The target is a MazF-family toxin from a Bacillota toxin-antitoxin system. The binding site spans strands bearing aromatic side chains, the C-terminal helix and neighboring loops rich in charged residues.

Target sequence: MEVKRLYEMVDEDQKEGALGEKAYWKDLWKCYIEEKSMDYAALSVKEAIPRLVSEQNLRERRHAGSCGELGVDIRVGDICYIDFGEAYIAEIGYQHFGLIITIFHNKAFVVPMSGNHAAYLQAYSKENPKGKRHLMRLGKIKGMNKESVLFINDAKWINTARIIDVKAHLRRDSELFCEIKDRVKNCLD

Starting minibinder, 91 residues: GEEEKEAARQAALQLAQELIADIKEAIAEYGPDQDAKFIEDMEKLIAQASALEDQARNMTGGQEESNKIQIKLLKILLDKDTVVPETPDDN

Backbone model:
Amino acid sequence: MEVKRLYEMVDEDQKEGALGEKAYWKDLWKCYIEEKSMDYAALSVKEAIPRLVSEQNLRERRHAGSCGELGVDIRVGDICYIDFGEAYIAEIGYQHFGLIITIFHNKAFVVPMSGNHAAYLQAYSKENPKGKRHLMRLGKIKGMNKESVLFINDAKWINTARIIDVKAHLRRDSELFCEIKDRVKNCLD
Amino acid sequence: GEEEKEAARQAALQLAQELIADIKEAIAEYGPDQDAKFIEDMEKLIAQASALEDQARNMTGGQEESNKIQIKLLKILLDKDTVVPETPDDN
């Protein structure tokens, strides 16, 4: 259903009360289910499963204020498995690792990671000084199965309830973590 | 509109106030066991964050001005993490 039609339908009715109690509920939901079914049926399994997993993670975790409420303890420098949710082209979405740059109350500022080899080859490093500066090679980290690249310009605040578990750790005082932090600071300009 | 501008101002102001409080708490927690450089560095961060708090309190712009202030506050937070001592159990 087109966005304009959705707004017209809601604007013609009272916004208070449960959606399931509105006169247009059955027609709205039928249209939504048909469109959703067609969309998902057209996706490859590789594309569909991360979306279904993310929907289930949201259902289970959306009411938690922090990862601590879900039994997950984090600290600065942790590499975590994170559900970033829906993403547009060129955004890191769904289930990916991320590096915790800093924690502020119930939010964390994270840099998403990927094991994508093509992105790794294009990334800036001391060994690849002509590489893309918004991509940074992290190399192989103890506890990780693949060489990783950081997507510096996709760094963002997240509710820590999105953090599923901790997989690895970079020491806060390490040269690598300090270099990453400097790159993040420079990208924020 | 005006509601969005006020929300943007409050976001920057609240972040500044919370950061200042966290820095002061770190001074209280670690200061007795640290040297004069630790205190000097932390007080410099407070001064920087306080200047940004004043900017946020007095801002008349919208989301763009608020975002610039919040980015500067994030940088101060990153600097605070460098000044706070590492715990001995960190591997």

Binder helix 1 rests against target Phe104, helix 3 lies across the strands and the target's C-terminal end, and the binder's tail loop passes target Arg172. All structures and all changes in binding are computational predictions, none confirmed by measurement. Each variant is made from and compared with the working design, the best so far, which is initially the starting minibinder.

## Variant 1: D81L

D81L replaces a helix 3 aspartate that hydrogen-bonds to target Thr102. The mutation is computed to be strongly unfavorable and is dropped. No reliable complex is obtained, but leucine cannot form that side-chain bond, which is a likely cause.

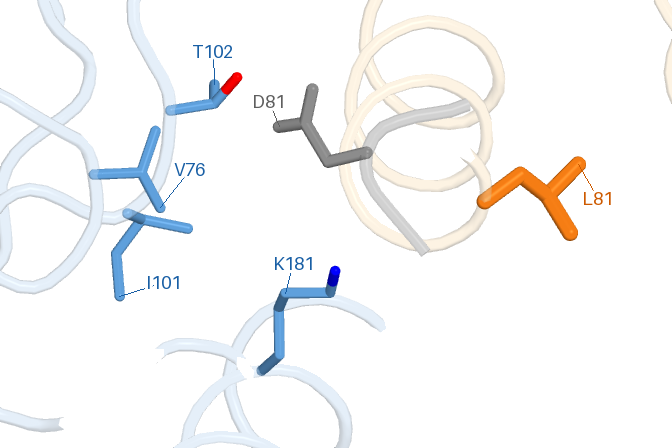
D81L overlaid on the earlier pose, with the old side chain gray, the new one orange and target Val76, Ile101, Thr102 and Lys181 blue. In every panel, a dashed line is a polar contact in that particular model; some don't hold up in repeat predictions, and the text doesn't count them.

## Variant 2: E18S and D22E

In helix 1, E18S shortens a glutamate lying against target Phe104, while D22E lengthens an aspartate that grazes target Phe104 and His105. Together they are predicted to weaken binding greatly, and neither is kept. The binder's placement is uncertain. Serine may cover less of Phe104, although either mutation could be responsible.

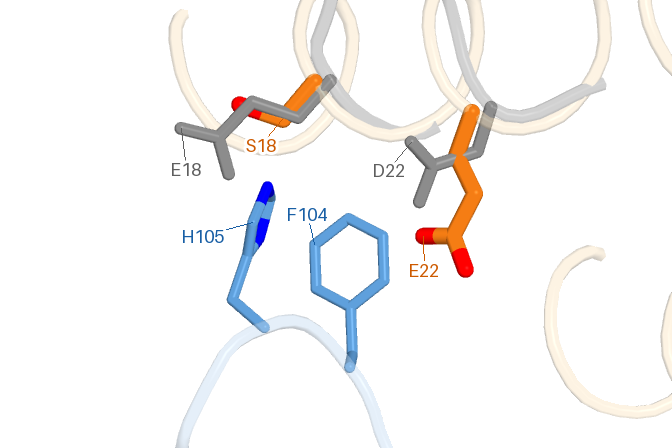
E18S and D22E beside target Phe104 and His105.

## Variant 3: D89Y

D89Y puts an aromatic ring in the tail, where aspartate makes only marginal contact with target Arg75. It is computed to be unfavorable, so Asp89 stays. With no dependable model of the complex, the contacts do not explain the loss.

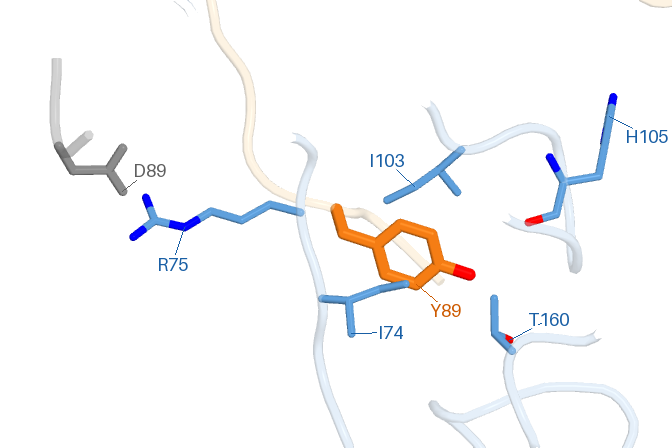
D89Y on the earlier pose, near target Ile74, Arg75 and His105.

## Variant 4: E18R and L19V

E18R reverses a charge and L19V shortens a hydrophobic side chain, at two helix 1 positions that both contact target Phe104. The pair is predicted to weaken binding sharply and is discarded. The new contacts are unresolved, and poorer packing around the ring, from either mutation, is one possible explanation.

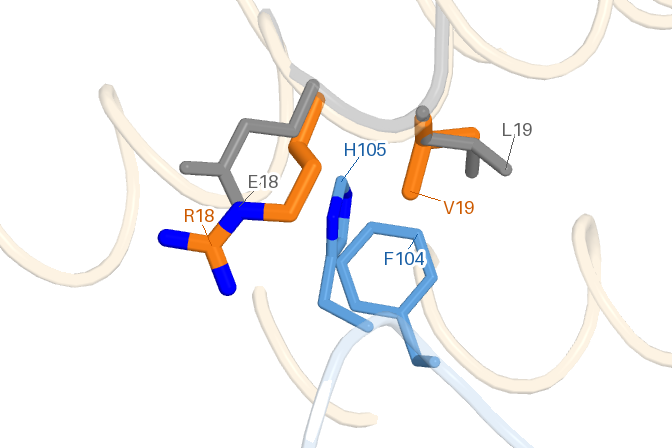
E18R and L19V on the earlier pose, with target Phe104 and His105.

## Variant 5: D81Y and N91Y

D81Y replaces the aspartate bonded to target Thr102, and N91Y alters the binder's last residue, which brushes target Arg75, His169 and Arg171. Computed to be highly unfavorable, the combination is set aside. It yields no trustworthy pose. Losing Asp81 may suffice, given D81L, but the effect of N91Y is not separated.

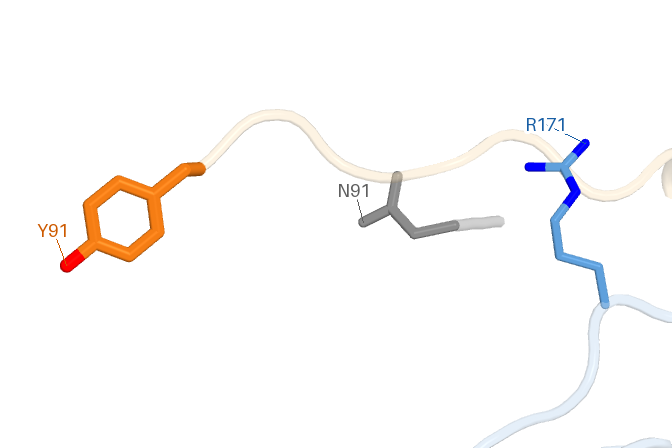
N91Y on the earlier pose, next to target Arg171.

## Variant 6: L77V

L77V trims a helix 3 leucine nestled against target Thr102 and Phe104. This is predicted to weaken binding greatly, and Leu77 is retained. The complex cannot be modelled with confidence. Valine probably falls short of the target surface, and its β-branching also suits a helix less well.

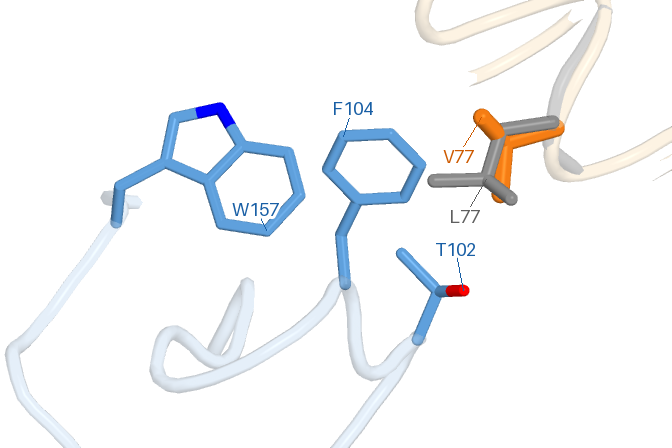
L77V on the earlier pose, with target Thr102, Phe104 and Trp157.

## Variant 7: V84S

V84S places a small polar residue in the tail, where valine makes a backbone hydrogen bond to target Arg172. The change is computed to be strongly unfavorable and is not adopted. No clear binding geometry emerges, and the original contact does not explain why, since serine offers the same backbone groups.

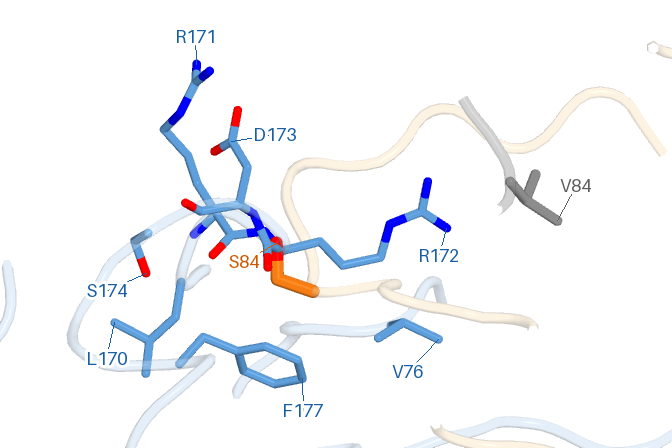
V84S on the earlier pose, near target Val76, Arg172 and Phe177.

## Variant 8: V84E

V84E puts a negative charge at the same position, whose backbone bonds to target Arg172. Predicted binding is essentially unchanged, and the working design keeps valine. Glu84 preserves the backbone bond, and elsewhere binder Asp22 gains a hydrogen bond to target His105. Glutamate's methylene groups may supply bulk that valine has and serine lacks, though the contacts do not establish this.

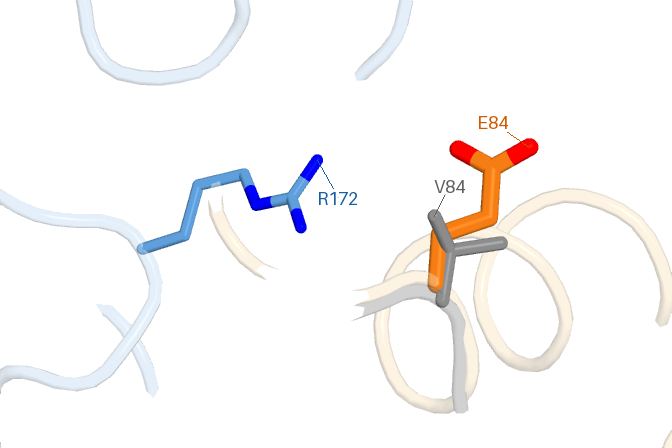
V84E beside target Arg172.

## Variant 9: E18L

E18L exchanges the helix 1 glutamate on target Phe104 for leucine. The mutation is predicted to strengthen binding greatly and enters the working design. Leu18 still contacts Phe104, and a nonpolar side chain probably suits the ring better than a carboxylate, which is costly to shield from water. Binder Asp22 also bonds to target His105, but that bond appears with V84E too, without a net gain.

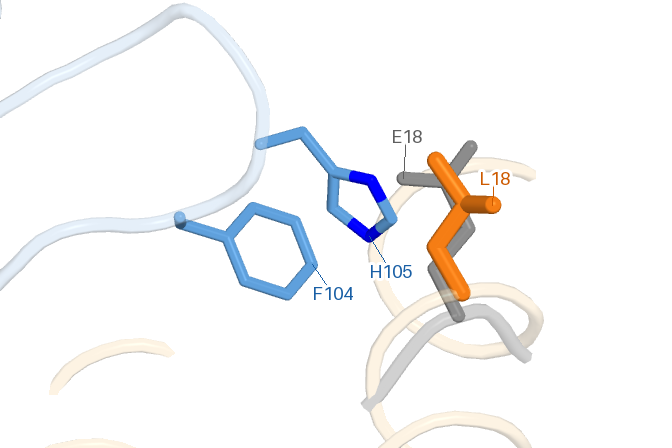
E18L with target Phe104 and His105.

## Variant 10: D22V

D22V replaces the helix 1 aspartate that now hydrogen-bonds to target His105. It is computed to be highly unfavorable, leaving Asp22 in place. The variant has no well-defined pose. Valine cannot make the side-chain bond and may also destabilize the helix.

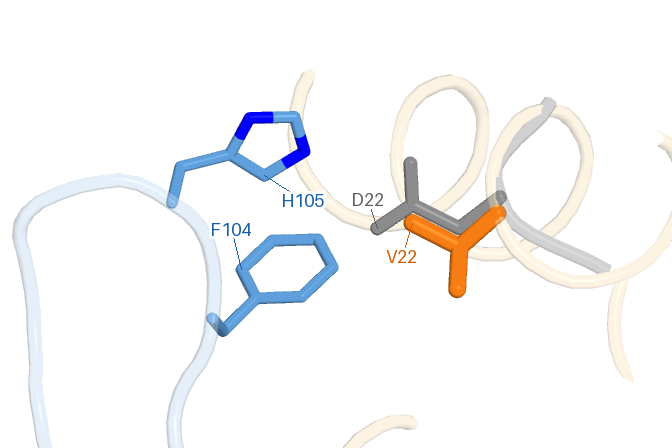
D22V on the earlier pose, near target Phe104 and His105.

## Variant 11: D81R

D81R substitutes a long, positive side chain for the aspartate bonded to target Thr102. Arginine is predicted to weaken binding severely and is rejected. Its contacts cannot be assigned. Aliphatic, aromatic and basic replacements all occur in much poorer variants, suggesting that this position needs a short hydrogen-bond acceptor.

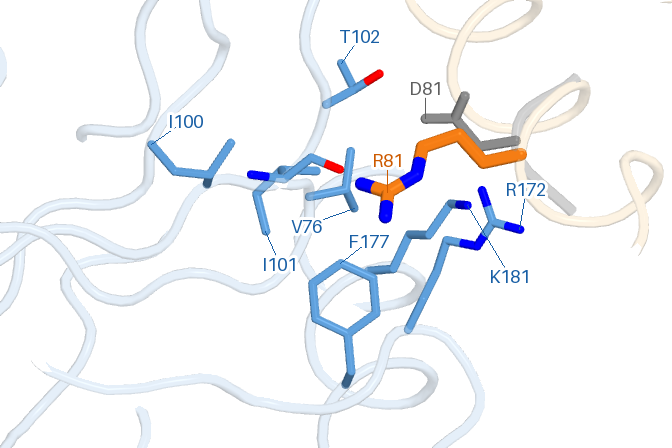
D81R on the earlier pose, among target Thr102, Arg172, Phe177 and Lys181.

## Variant 12: D89R

D89R reverses the charge of a tail residue that only skims target Arg75, His169 and Arg171. The mutation is computed to be favorable and joins E18L in the working design. Arg89 lies along target Arg75 and forms a salt bridge with target Asp78, while binder Thr87 gains a backbone hydrogen bond to Arg75. These contacts apparently outweigh repulsion between the two arginines. Tyrosine cannot form such a salt bridge, which may account for the contrast with D89Y.

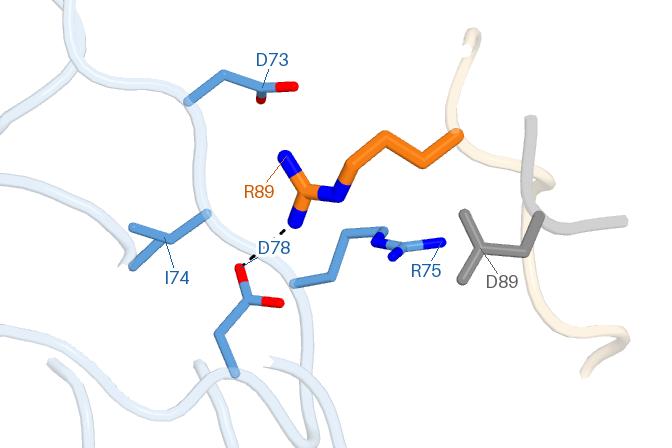
D89R with the old binder overlaid on the new pose, beside target Asp73, Ile74, Arg75 and Asp78.

## Variant 13: L18V and L77R

L18V shortens the helix 1 leucine on target Phe104, and L77R puts a charge in place of the helix 3 leucine against target Thr102 and Phe104. The pair is predicted to weaken binding greatly, so both leucines remain. No reliable pose is found. The hydrophobic cover over Phe104 is probably disrupted, with each mutation's share unknown.

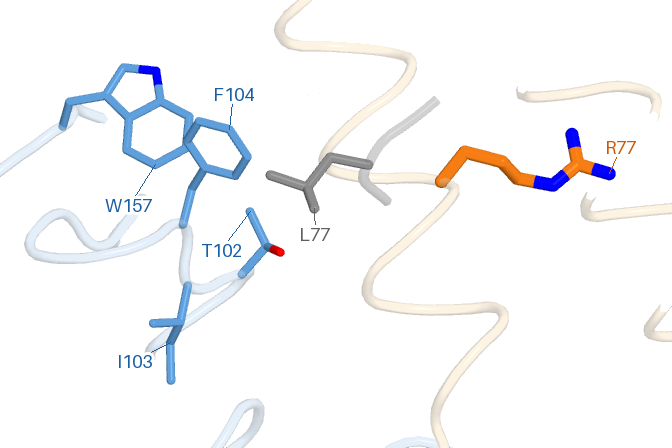
L77R on the earlier pose, with target Thr102, Ile103, Phe104 and Trp157.

## Variant 14: L78S

L78S shrinks a helix 3 leucine that contacts target Ile101, Thr102, Lys181 and Lys185 and makes a backbone hydrogen bond to Lys181. Serine is computed to be strongly unfavorable and is not carried forward. Although the resulting geometry is uncertain, it likely leaves a gap where leucine meets the strand and the lysines' aliphatic stems.

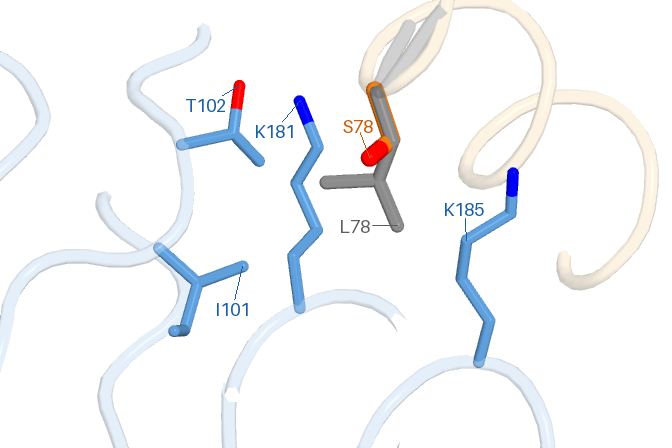
L78S on the earlier pose, among target Ile101, Thr102, Lys181 and Lys185.

## Variant 15: L15F and E86L

L15F enlarges a helix 1 residue touching target Phe104. E86L replaces a tail glutamate that hydrogen-bonds to target His169 and engages target Arg172 through packing, a salt bridge and a bond to its backbone, while sitting near the like-charged target Asp173. Together they are predicted to strengthen binding, and both are kept.

Phe15 reaches target Trp157 as well as Phe104, and Leu86 rests on Arg172 and Asp173. Binder Leu18 adds contact with target His105, and binder Arg89 gains hydrogen bonds to target Ile74 and Arg75 but loses its bridge to target Asp78. Binder Leu78 loses contact with target Ile101, and binder Thr87 its bond to Arg75. Broader aromatic packing, relief of repulsion near Asp173, or both could explain the gain.

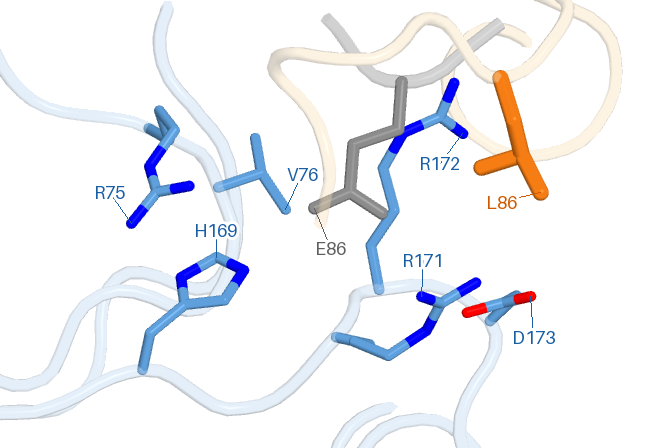
E86L near target His169, Arg171, Arg172 and Asp173.

## The final design and the target's preferences

The best design is variant 15, which carries L15F, E18L, E86L and D89R. It is predicted to bind far more strongly than the starting minibinder, and its interface is modelled with confidence.

Final sequence: GEEEKEAARQAALQFAQLLIADIKEAIAEYGPDQDAKFIEDMEKLIAQASALEDQARNMTGGQEESNKIQIKLLKILLDKDTVVPLTPRDN

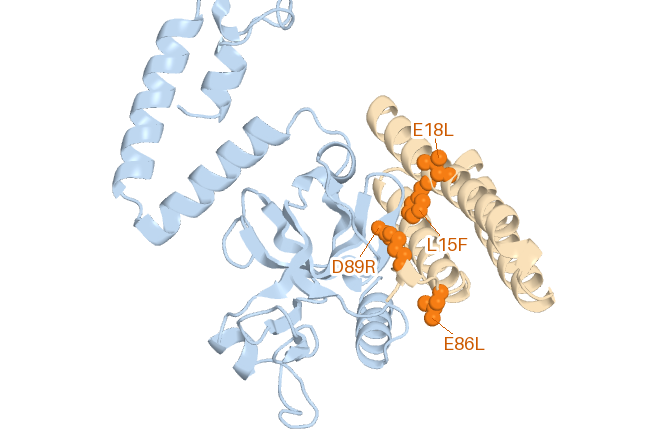
The final complex, with the target pale blue, the binder pale orange and side chains that differ from the start as orange spheres.

The predictions favor a hydrophobic cluster around target Phe104, built from binder Phe15, Leu18, Leu19 and Leu77, with the clearest evidence for leucine at 18 and 77. They also favor a large nonpolar residue at binder position 78. Binder Ile71, Leu74, Lys75 and Asp79 extend the modelled interface over the target's C-terminal end, though no variant tests them.

Beside this core, the predictions favor aspartates at binder positions 22 and 81, bonded to target His105 and Thr102, respectively. In the tail, position 84 accepts valine or glutamate, while leucine at 86 is supported only together with Phe15. Arginine is preferred at 89, where it finally lies against target Arg75 and forms a salt bridge with target Asp73.

The computed results argue against shortening the core leucines, placing charge against target Phe104, replacing either bonded aspartate, and using serine at binder position 84 or tyrosine at 89.